The nanobody covers a patch of thioredoxin built around its redox-active cysteine motif. This surface takes in a tryptophan beside the motif, the start of the following helix, and neighboring loops with several nonpolar side chains.

Thioredoxin, the target: MGQVLELTENNFDTEVLQSPVPVLVDFWAPWCGPCRMIAPVIEQLAQENPTGVKIGKVNVDDNQRLAAKYRIMSIPTILIFKNGEIVDTFIGVQSKQRLQEAIDRAKSPSQ

The starting nanobody: QVQLVESGGGLVQAGGSLRLSCAASGRTFIISNMGWFRQAPGKERESVAAIDLGDGDTHYADSVKGRFTISRDNSKNTVYLQMNSLKPEDTAVYYCAALARGRGTPNIYFIYWGQGTQVTVSS

Computed backbone of the complex, before any changes:
Amino acid sequence: MGQVLELTENNFDTEVLQSPVPVLVDFWAPWCGPCRMIAPVIEQLAQENPTGVKIGKVNVDDNQRLAAKYRIMSIPTILIFKNGEIVDTFIGVQSKQRLQEAIDRAKSPSQ
Amino acid sequence: QVQLVESGGGLVQAGGSLRLSCAASGRTFIISNMGWFRQAPGKERESVAAIDLGDGDTHYADSVKGRFTISRDNSKNTVYLQMNSLKPEDTAVYYCAALARGRGTPNIYFIYWGQGTQVTVSS
Repeated sequence: MGQVLELTENNFDTEVLQSPVPVLVDFWAPWCGPCRMIAPVIEQLAQENPTGVKIGKVNVDDNQRLAAKYRIMSIPTILIFKNGEIVDTFIGVQSKQRLQEAIDRAKSPSQ
Repeated sequence: QVQLVESGGGLVQAGGSLRLSCAASGRTFIISNMGWFRQAPGKERESVAAIDLGDGDTHYADSVKGRFTISRDNSKNTVYLQMNSLKPEDTAVYYCAALARGRGTPNIYFIYWGQGTQVTVSS
């Protein structure tokens, strides 16, 4: 069953940077109205993509150093990692279709 | 861009009250959320209270529930934090924050911060 991973400064290296599969990371905050608008989309993506990709979220209020490392200045922001590198960046509210296309692209064996 | 101006900080005895104000100005008038954060010396910044300017929904840290109230002035881009029953633990720099978008980018929201106002609660 696909679940949205809670990503923190303590597990980010292991769960994201060293992941054998691509990882979609949603940077969000509880007080962010637009972030709550895409939360159901992120949950659906996790449920519909149970293998071949990991879906996680970072609460920027609780992980300020991690947000600073990736220069997160707007929320929501979605970063997709593959082999420890950022391969896609989405700033702002995004459609499920656009994020699914990016997931499909990240899963592709071509470089 | 959005500029945030805080006021109302100061020194108060425990059990007292203060009211903080934050006025937002700038060419961008589409502010989705405003809130208050605080940072005590040697600690990480923490969320205190926030309000959604669309539906009026509010959010409070557990440590301030029942004592602090966030409100807004709908005719102005201004939010207030009424702080009652203040404790020495409430001593911090209080920052106003806003989540806002430009007219041409309806899906992109930036976080703006005020300069902060000191609140000191003496025991």

Numbering runs sequentially along each chain and follows no antibody scheme. All structures and shifts in binding described here come from computer predictions, and none is measured.

At the outset, the target's W31 is surrounded by the binder's N33, F37, A50, A97, L99 and I111. Binder residues 107 to 111, in the CDR3 loop, run along the target's M73 to I75 and I91 to V93, while the binder's D52 pairs with the target's R36. Each round alters the reference, meaning the best design so far.

## Round 1: A50Y, D52T and A97W

What happens with A50Y and D52T in CDR2, together with A97W in CDR3?

Result: The trio is predicted to destabilize the complex severely and is dropped. In the reference, both alanines lie against the target's W31, and D52 forms a salt bridge with its R36. The variant has no reliable pose. Large rings may crowd the tryptophan, and threonine lacks aspartate's charge, but no single change can be blamed.

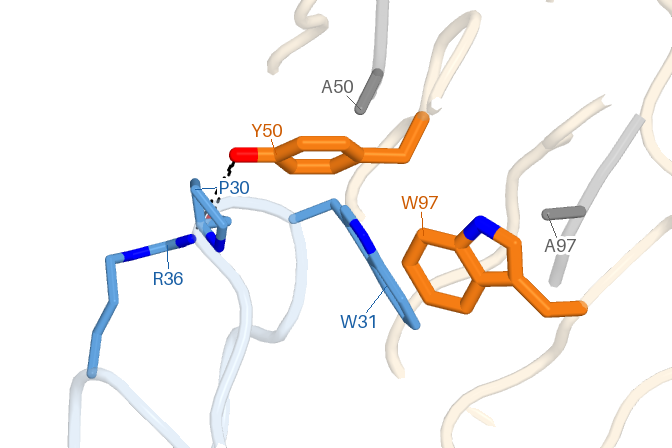
A50Y and A97W near the target's P30, W31 and R36, with old side chains in gray, new ones in orange and target residues in blue. These views use one predicted model apiece and draw its polar contacts as dashes; some don't hold up in repeat predictions, and the text doesn't count them.

## Round 2: Y109R

How does Y109R, in CDR3, affect the design?

Result: It is expected to reduce affinity, so tyrosine stays. Arginine retains tyrosine's contact with the target's P34 and its backbone hydrogen bond to I75, and also reaches C32. However, the pose moves: the binder's L99 leaves P34, its N33 loses a hydrogen bond to the target's G33, and its R45 engages the target's Q64 differently. A flat ring may seat against the proline better than a flexible, charged chain.

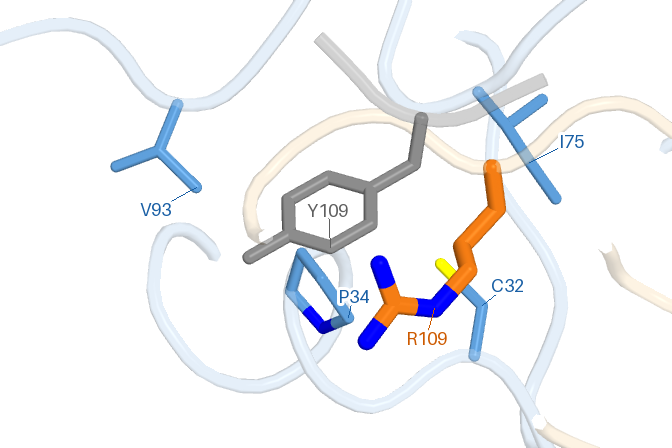
Y109R with the target's C32, P34, I75 and V93.

## Round 3: F110R

What does F110R do at the next CDR3 position?

Result: This change is predicted to be advantageous and enters the reference. Phenylalanine rests on the target's S74, whereas arginine only grazes M73 and S74. The contacts do not explain the gain, though a partly exposed site might suit a charged side chain.

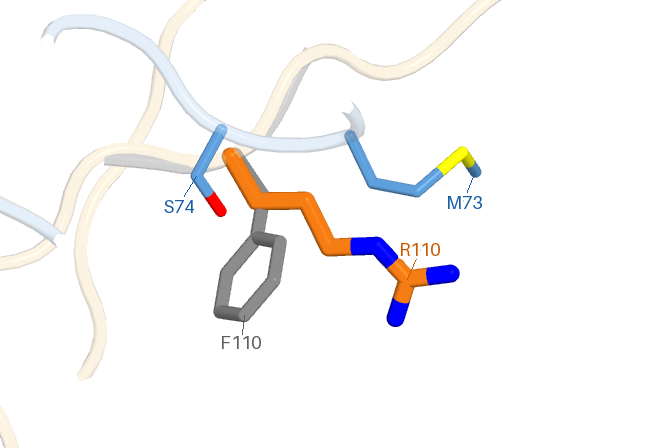
F110R beside the target's M73 and S74.

## Round 4: I31V, N33D and G54N

How do I31V and N33D in CDR1 fare alongside G54N in CDR2?

Result: Together they are predicted to stabilize the complex, and all are carried forward. Binder positions 31 and 54 make no lasting target contact before or after. Like asparagine, the binder's D33 lies against the target's W31 and C32 and hydrogen-bonds to the G33 backbone, but the bond to the W31 backbone is gone. Neither the cause of the gain nor the change responsible is evident.

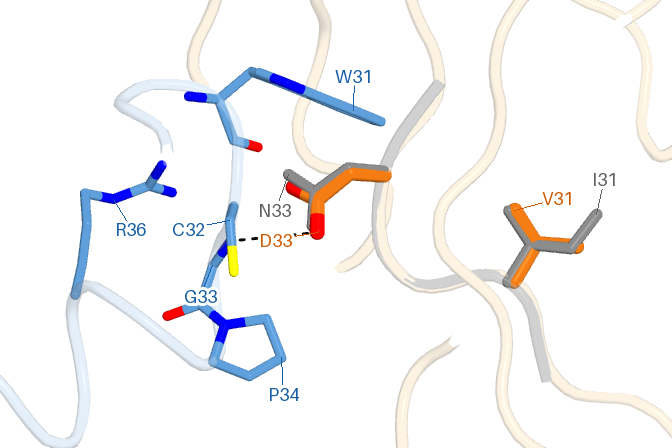
N33D and I31V, shown with the target's W31, C32, G33, P34 and R36.

## Round 5: A97T and N107S

What follows from pairing A97T with N107S in CDR3?

Result: The pair is expected to reduce affinity sharply and is not kept. Threonine hardly meets the target's W31, where alanine sits snugly. Serine preserves the backbone-to-backbone hydrogen bond with the target's V93 but loses the one made by asparagine's side chain, perhaps because it is too short. Either loss could matter.

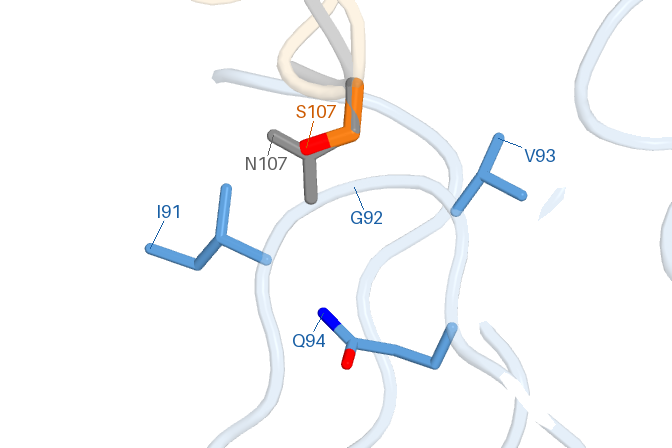
N107S near the target's I91, G92, V93 and Q94.

## Round 6: I111F

What is the effect of I111F in CDR3?

Result: It is predicted to be highly damaging, and the reference stands. Isoleucine nestles against the target's W31 and I75 while its backbone hydrogen-bonds to M73. With phenylalanine, the binder cannot be placed with confidence. Both residues are hydrophobic, so this site probably selects for size and shape.

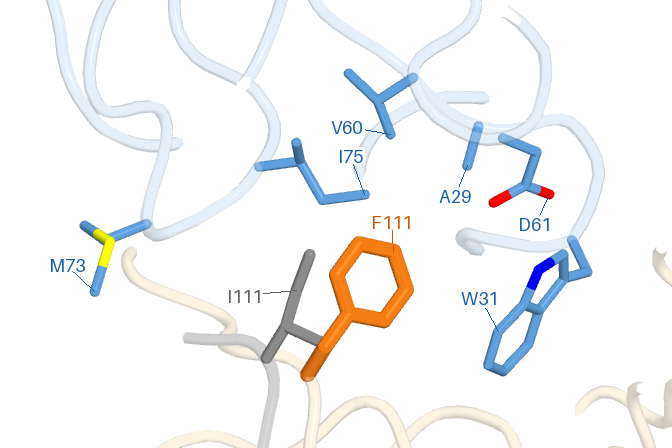
I111F among the target's W31, D61, M73 and I75.

## Round 7: D52G, N107D and I111T

How does the complex respond to D52G in CDR2 with N107D and I111T in CDR3?

Result: A large destabilization is predicted, and the set is discarded. Glycine gives up the salt bridge to the target's R36, which the binder's D55 takes over. D107 loses asparagine's hydrogen bonds to the target's V93. T111 still touches the target's W31 but lets go of I75 and M73. The binder's A97 also parts from W31, and its L99 from I75. The replacement salt bridge apparently cannot offset so much lost contact.

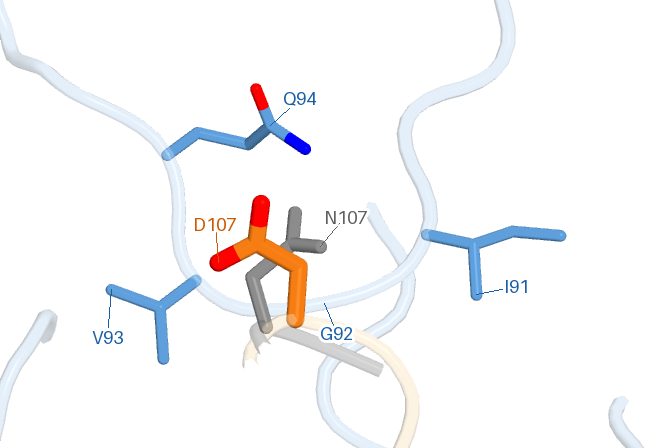
N107D alongside the target's I91, G92, V93 and Q94.

## Round 8: L99F

What does L99F bring to CDR3?

Result: The change is expected to reduce affinity greatly, so leucine remains. Leucine fits among the target's W31, C32, P34 and I75, and the phenylalanine variant yields no dependable pose. A rigid ring is probably the wrong shape for this nonpolar hollow.

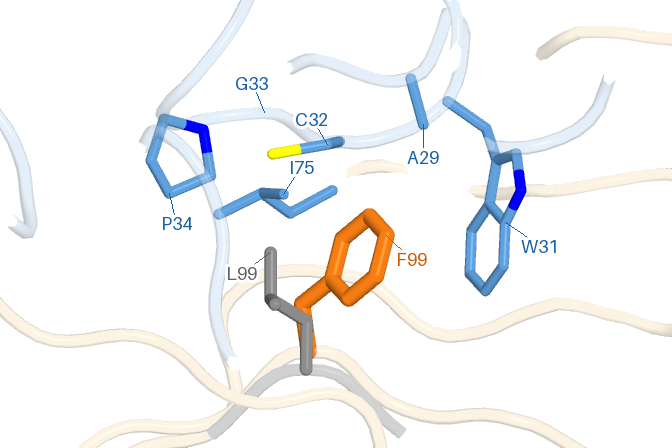
L99F with the target's W31, C32, P34 and I75.

## Round 9: L99I

How does L99I fare at the same position?

Result: It is predicted to destabilize the complex and is set aside. Isoleucine holds on to the target's W31 and C32 but no longer reaches P34 or I75. It has the same atoms as leucine but branches closer to the backbone, which may leave part of the hollow unfilled.

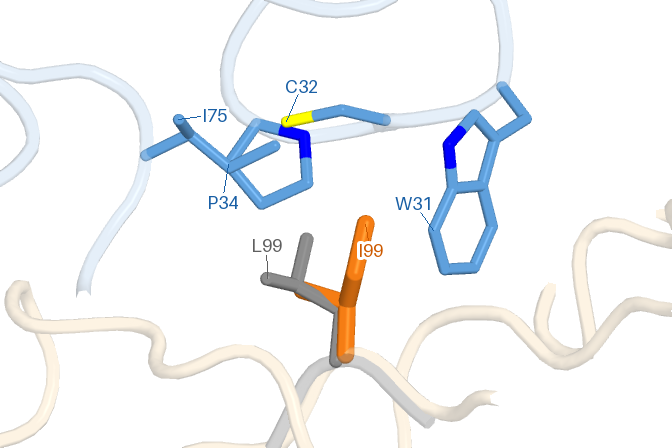
L99I with the target's W31, C32, P34 and I75.

## Round 10: A98Y and Y109A

What happens when A98Y and Y109A are combined in CDR3?

Result: The combination is predicted to be very damaging and goes no further. In the reference, A98 only brushes the target's W31, while Y109 covers P34 and pairs its backbone with I75. No trustworthy pose emerges for the variant. Added bulk at 98, a missing ring at 109, or both could be responsible.

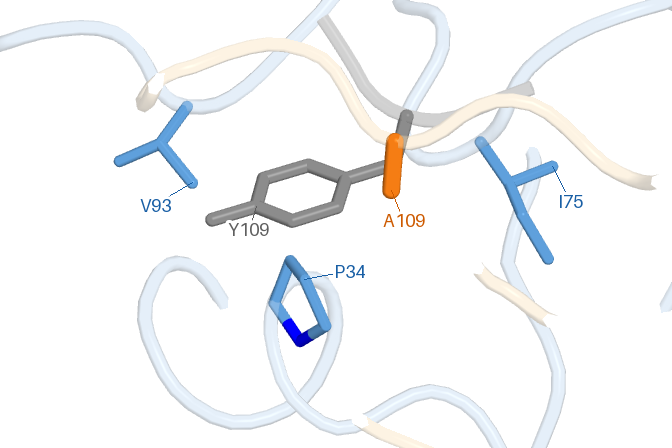
Y109A near the target's P34, I75 and V93.

## Round 11: D52N, N107Q and Y109W

What comes of D52N in CDR2 with N107Q and Y109W in CDR3?

Result: These changes are expected to reduce affinity, leaving the reference as it is. Neutral N52 loses the salt bridge to the target's R36, and the longer Q107 loses the hydrogen bonds to its V93. Tryptophan maintains tyrosine's contacts with the target's P34 and I75. Elsewhere, the binder's H59 gains a hydrogen bond to the target's P30 backbone, and its A97 slips off W31. The lost polar contacts are plausible causes, though none is tested alone.

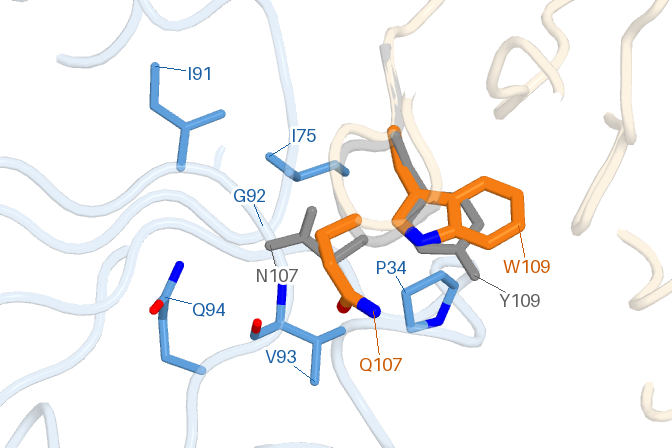
Y109W and N107Q with the target's P34, I75, I91 and V93.

## Round 12: I108S

What does I108S do in CDR3?

Result: It is predicted to destabilize the complex strongly and is rejected. Isoleucine leans on I91 in a strand of the target, whereas small, polar serine finds no lasting partner. This hydrophobic contact appears to help anchor the loop.

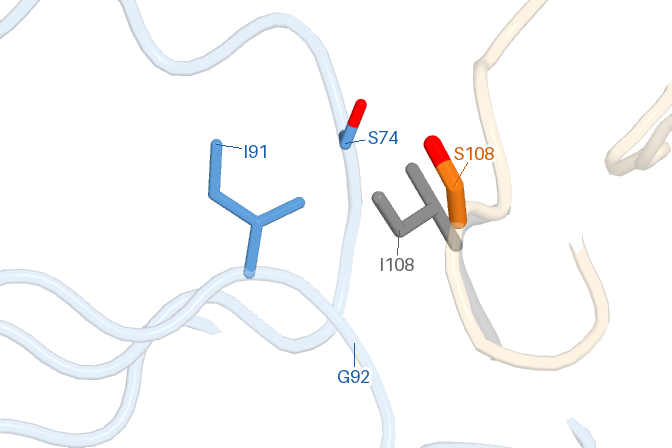
I108S near the target's S74, I91 and G92.

## Round 13: Y109N and I111W

How do Y109N and I111W work together in CDR3?

Result: A steep fall in affinity is expected, and neither is adopted. In the reference, Y109 rests on the target's P34 and I111 on its W31 and I75. The variant's position is uncertain. Tryptophan may overfill the site, as phenylalanine seems to in round 6, and asparagine offers the proline little nonpolar surface.

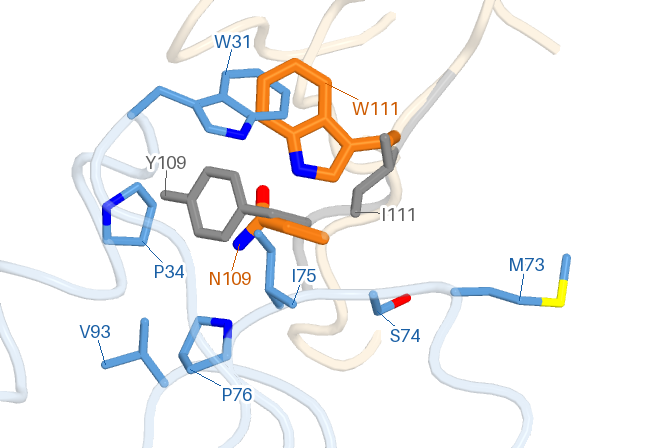
Y109N and I111W laid onto the reference pose, with the target's W31, P34, M73 and I75.

## Round 14: L53F and R103L

What is the outcome of L53F in CDR2 with R103L in CDR3?

Result: The pair is expected to enhance affinity and joins the reference. Neither position touches the target consistently, before or after, but the binder's Y109 now also lies against the target's V93. An indirect adjustment of the loops is possible, and the credit cannot be divided between the changes.

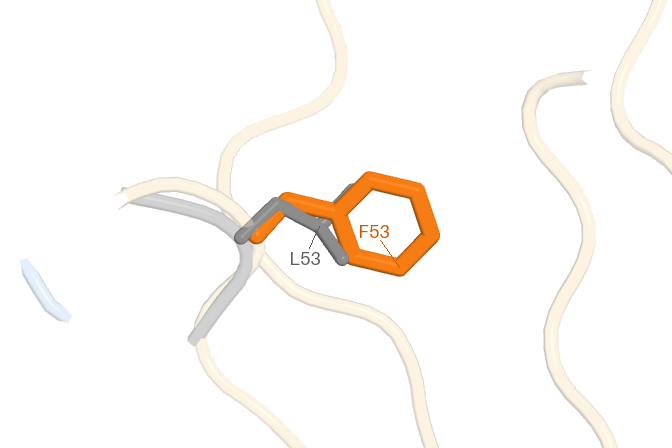
L53F, with no target residue near enough to be drawn.

## Round 15: A98F

How does A98F affect CDR3?

Result: It is predicted to be damaging, so alanine stays. Phenylalanine, like alanine, only skims the target's W31, and a hydrogen bond that the reference makes between the binder's H59 and the target's R36 disappears. The extra bulk may disturb the binder's seating without adding useful contact.

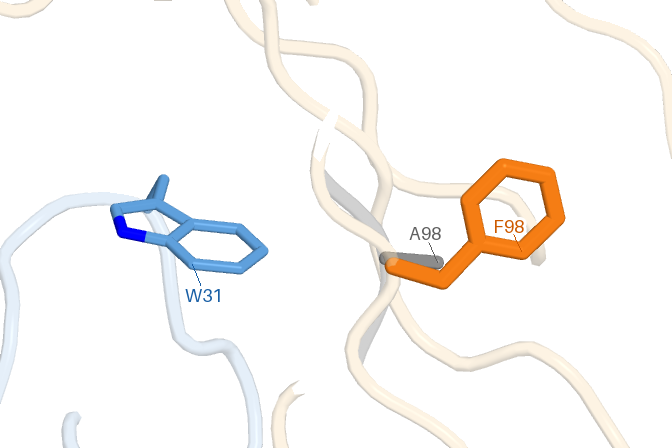
A98F beside the target's W31.

## Round 16: L99I

What does L99I do in CDR3 of the current reference?

Result: It is again predicted to destabilize the complex, and leucine is retained. This time isoleucine reaches the target's W31, C32 and I75, but it still misses P34. The binder's I111 also loses touch with W31, and its H59 with the target's R36. Losing the proline contact in both settings suggests that leucine's shape matters.

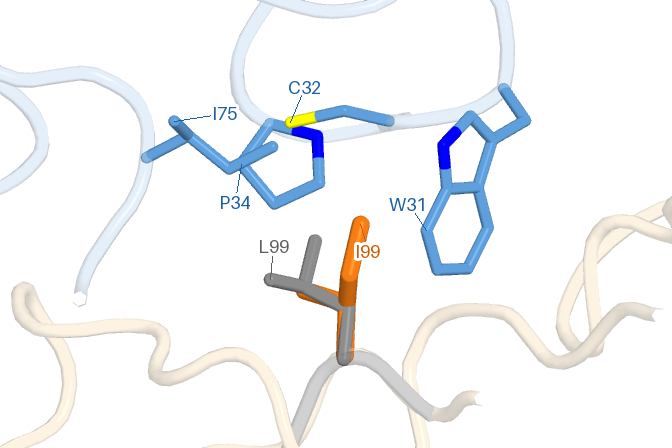
L99I among the target's W31, C32, P34 and I75.

## The design and its target

The best design overall comes from round 14: QVQLVESGGGLVQAGGSLRLSCAASGRTFIVSDMGWFRQAPGKERESVAAIDFNDGDTHYADSVKGRFTISRDNSKNTVYLQMNSLKPEDTAVYYCAALARGLGTPNIYRIYWGQGTQVTVSS

It carries I31V, N33D, L53F, G54N, R103L and F110R. Its interface is modelled with confidence, and it is predicted to bind far more favorably than the starting nanobody.

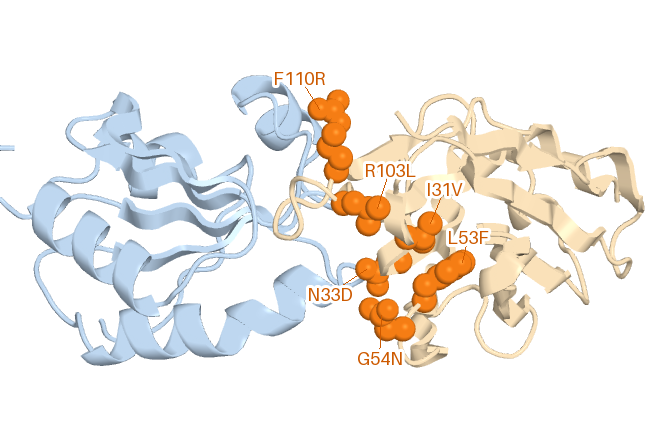
The whole final complex, with the target in pale blue, the binder in pale orange and side chains that differ from the start as orange spheres.

The predictions favor a close nonpolar fit around the target's W31, P34 and I75, with leucine at binder position 99, isoleucine at 111 and an aromatic ring at 109. They also favor a hydrophobic side chain at 108, facing the target's I91. Alanine at 50 and 97, aspartate at 52 opposite the target's R36, and asparagine at 107 opposite its V93 are worth keeping, although these are only ever changed in combination.

The changes to avoid, by the same predictions, are aromatic bulk at binder positions 98, 99 or 111, isoleucine at 99, serine at 108 and arginine at 109. The computed gains come from arginine at 110 and from grouped changes mostly outside the contact surface. This target appears to want its hydrophobic contacts and the backbone pairing with its M73, I75 and V93 preserved, with variation kept largely to the edges.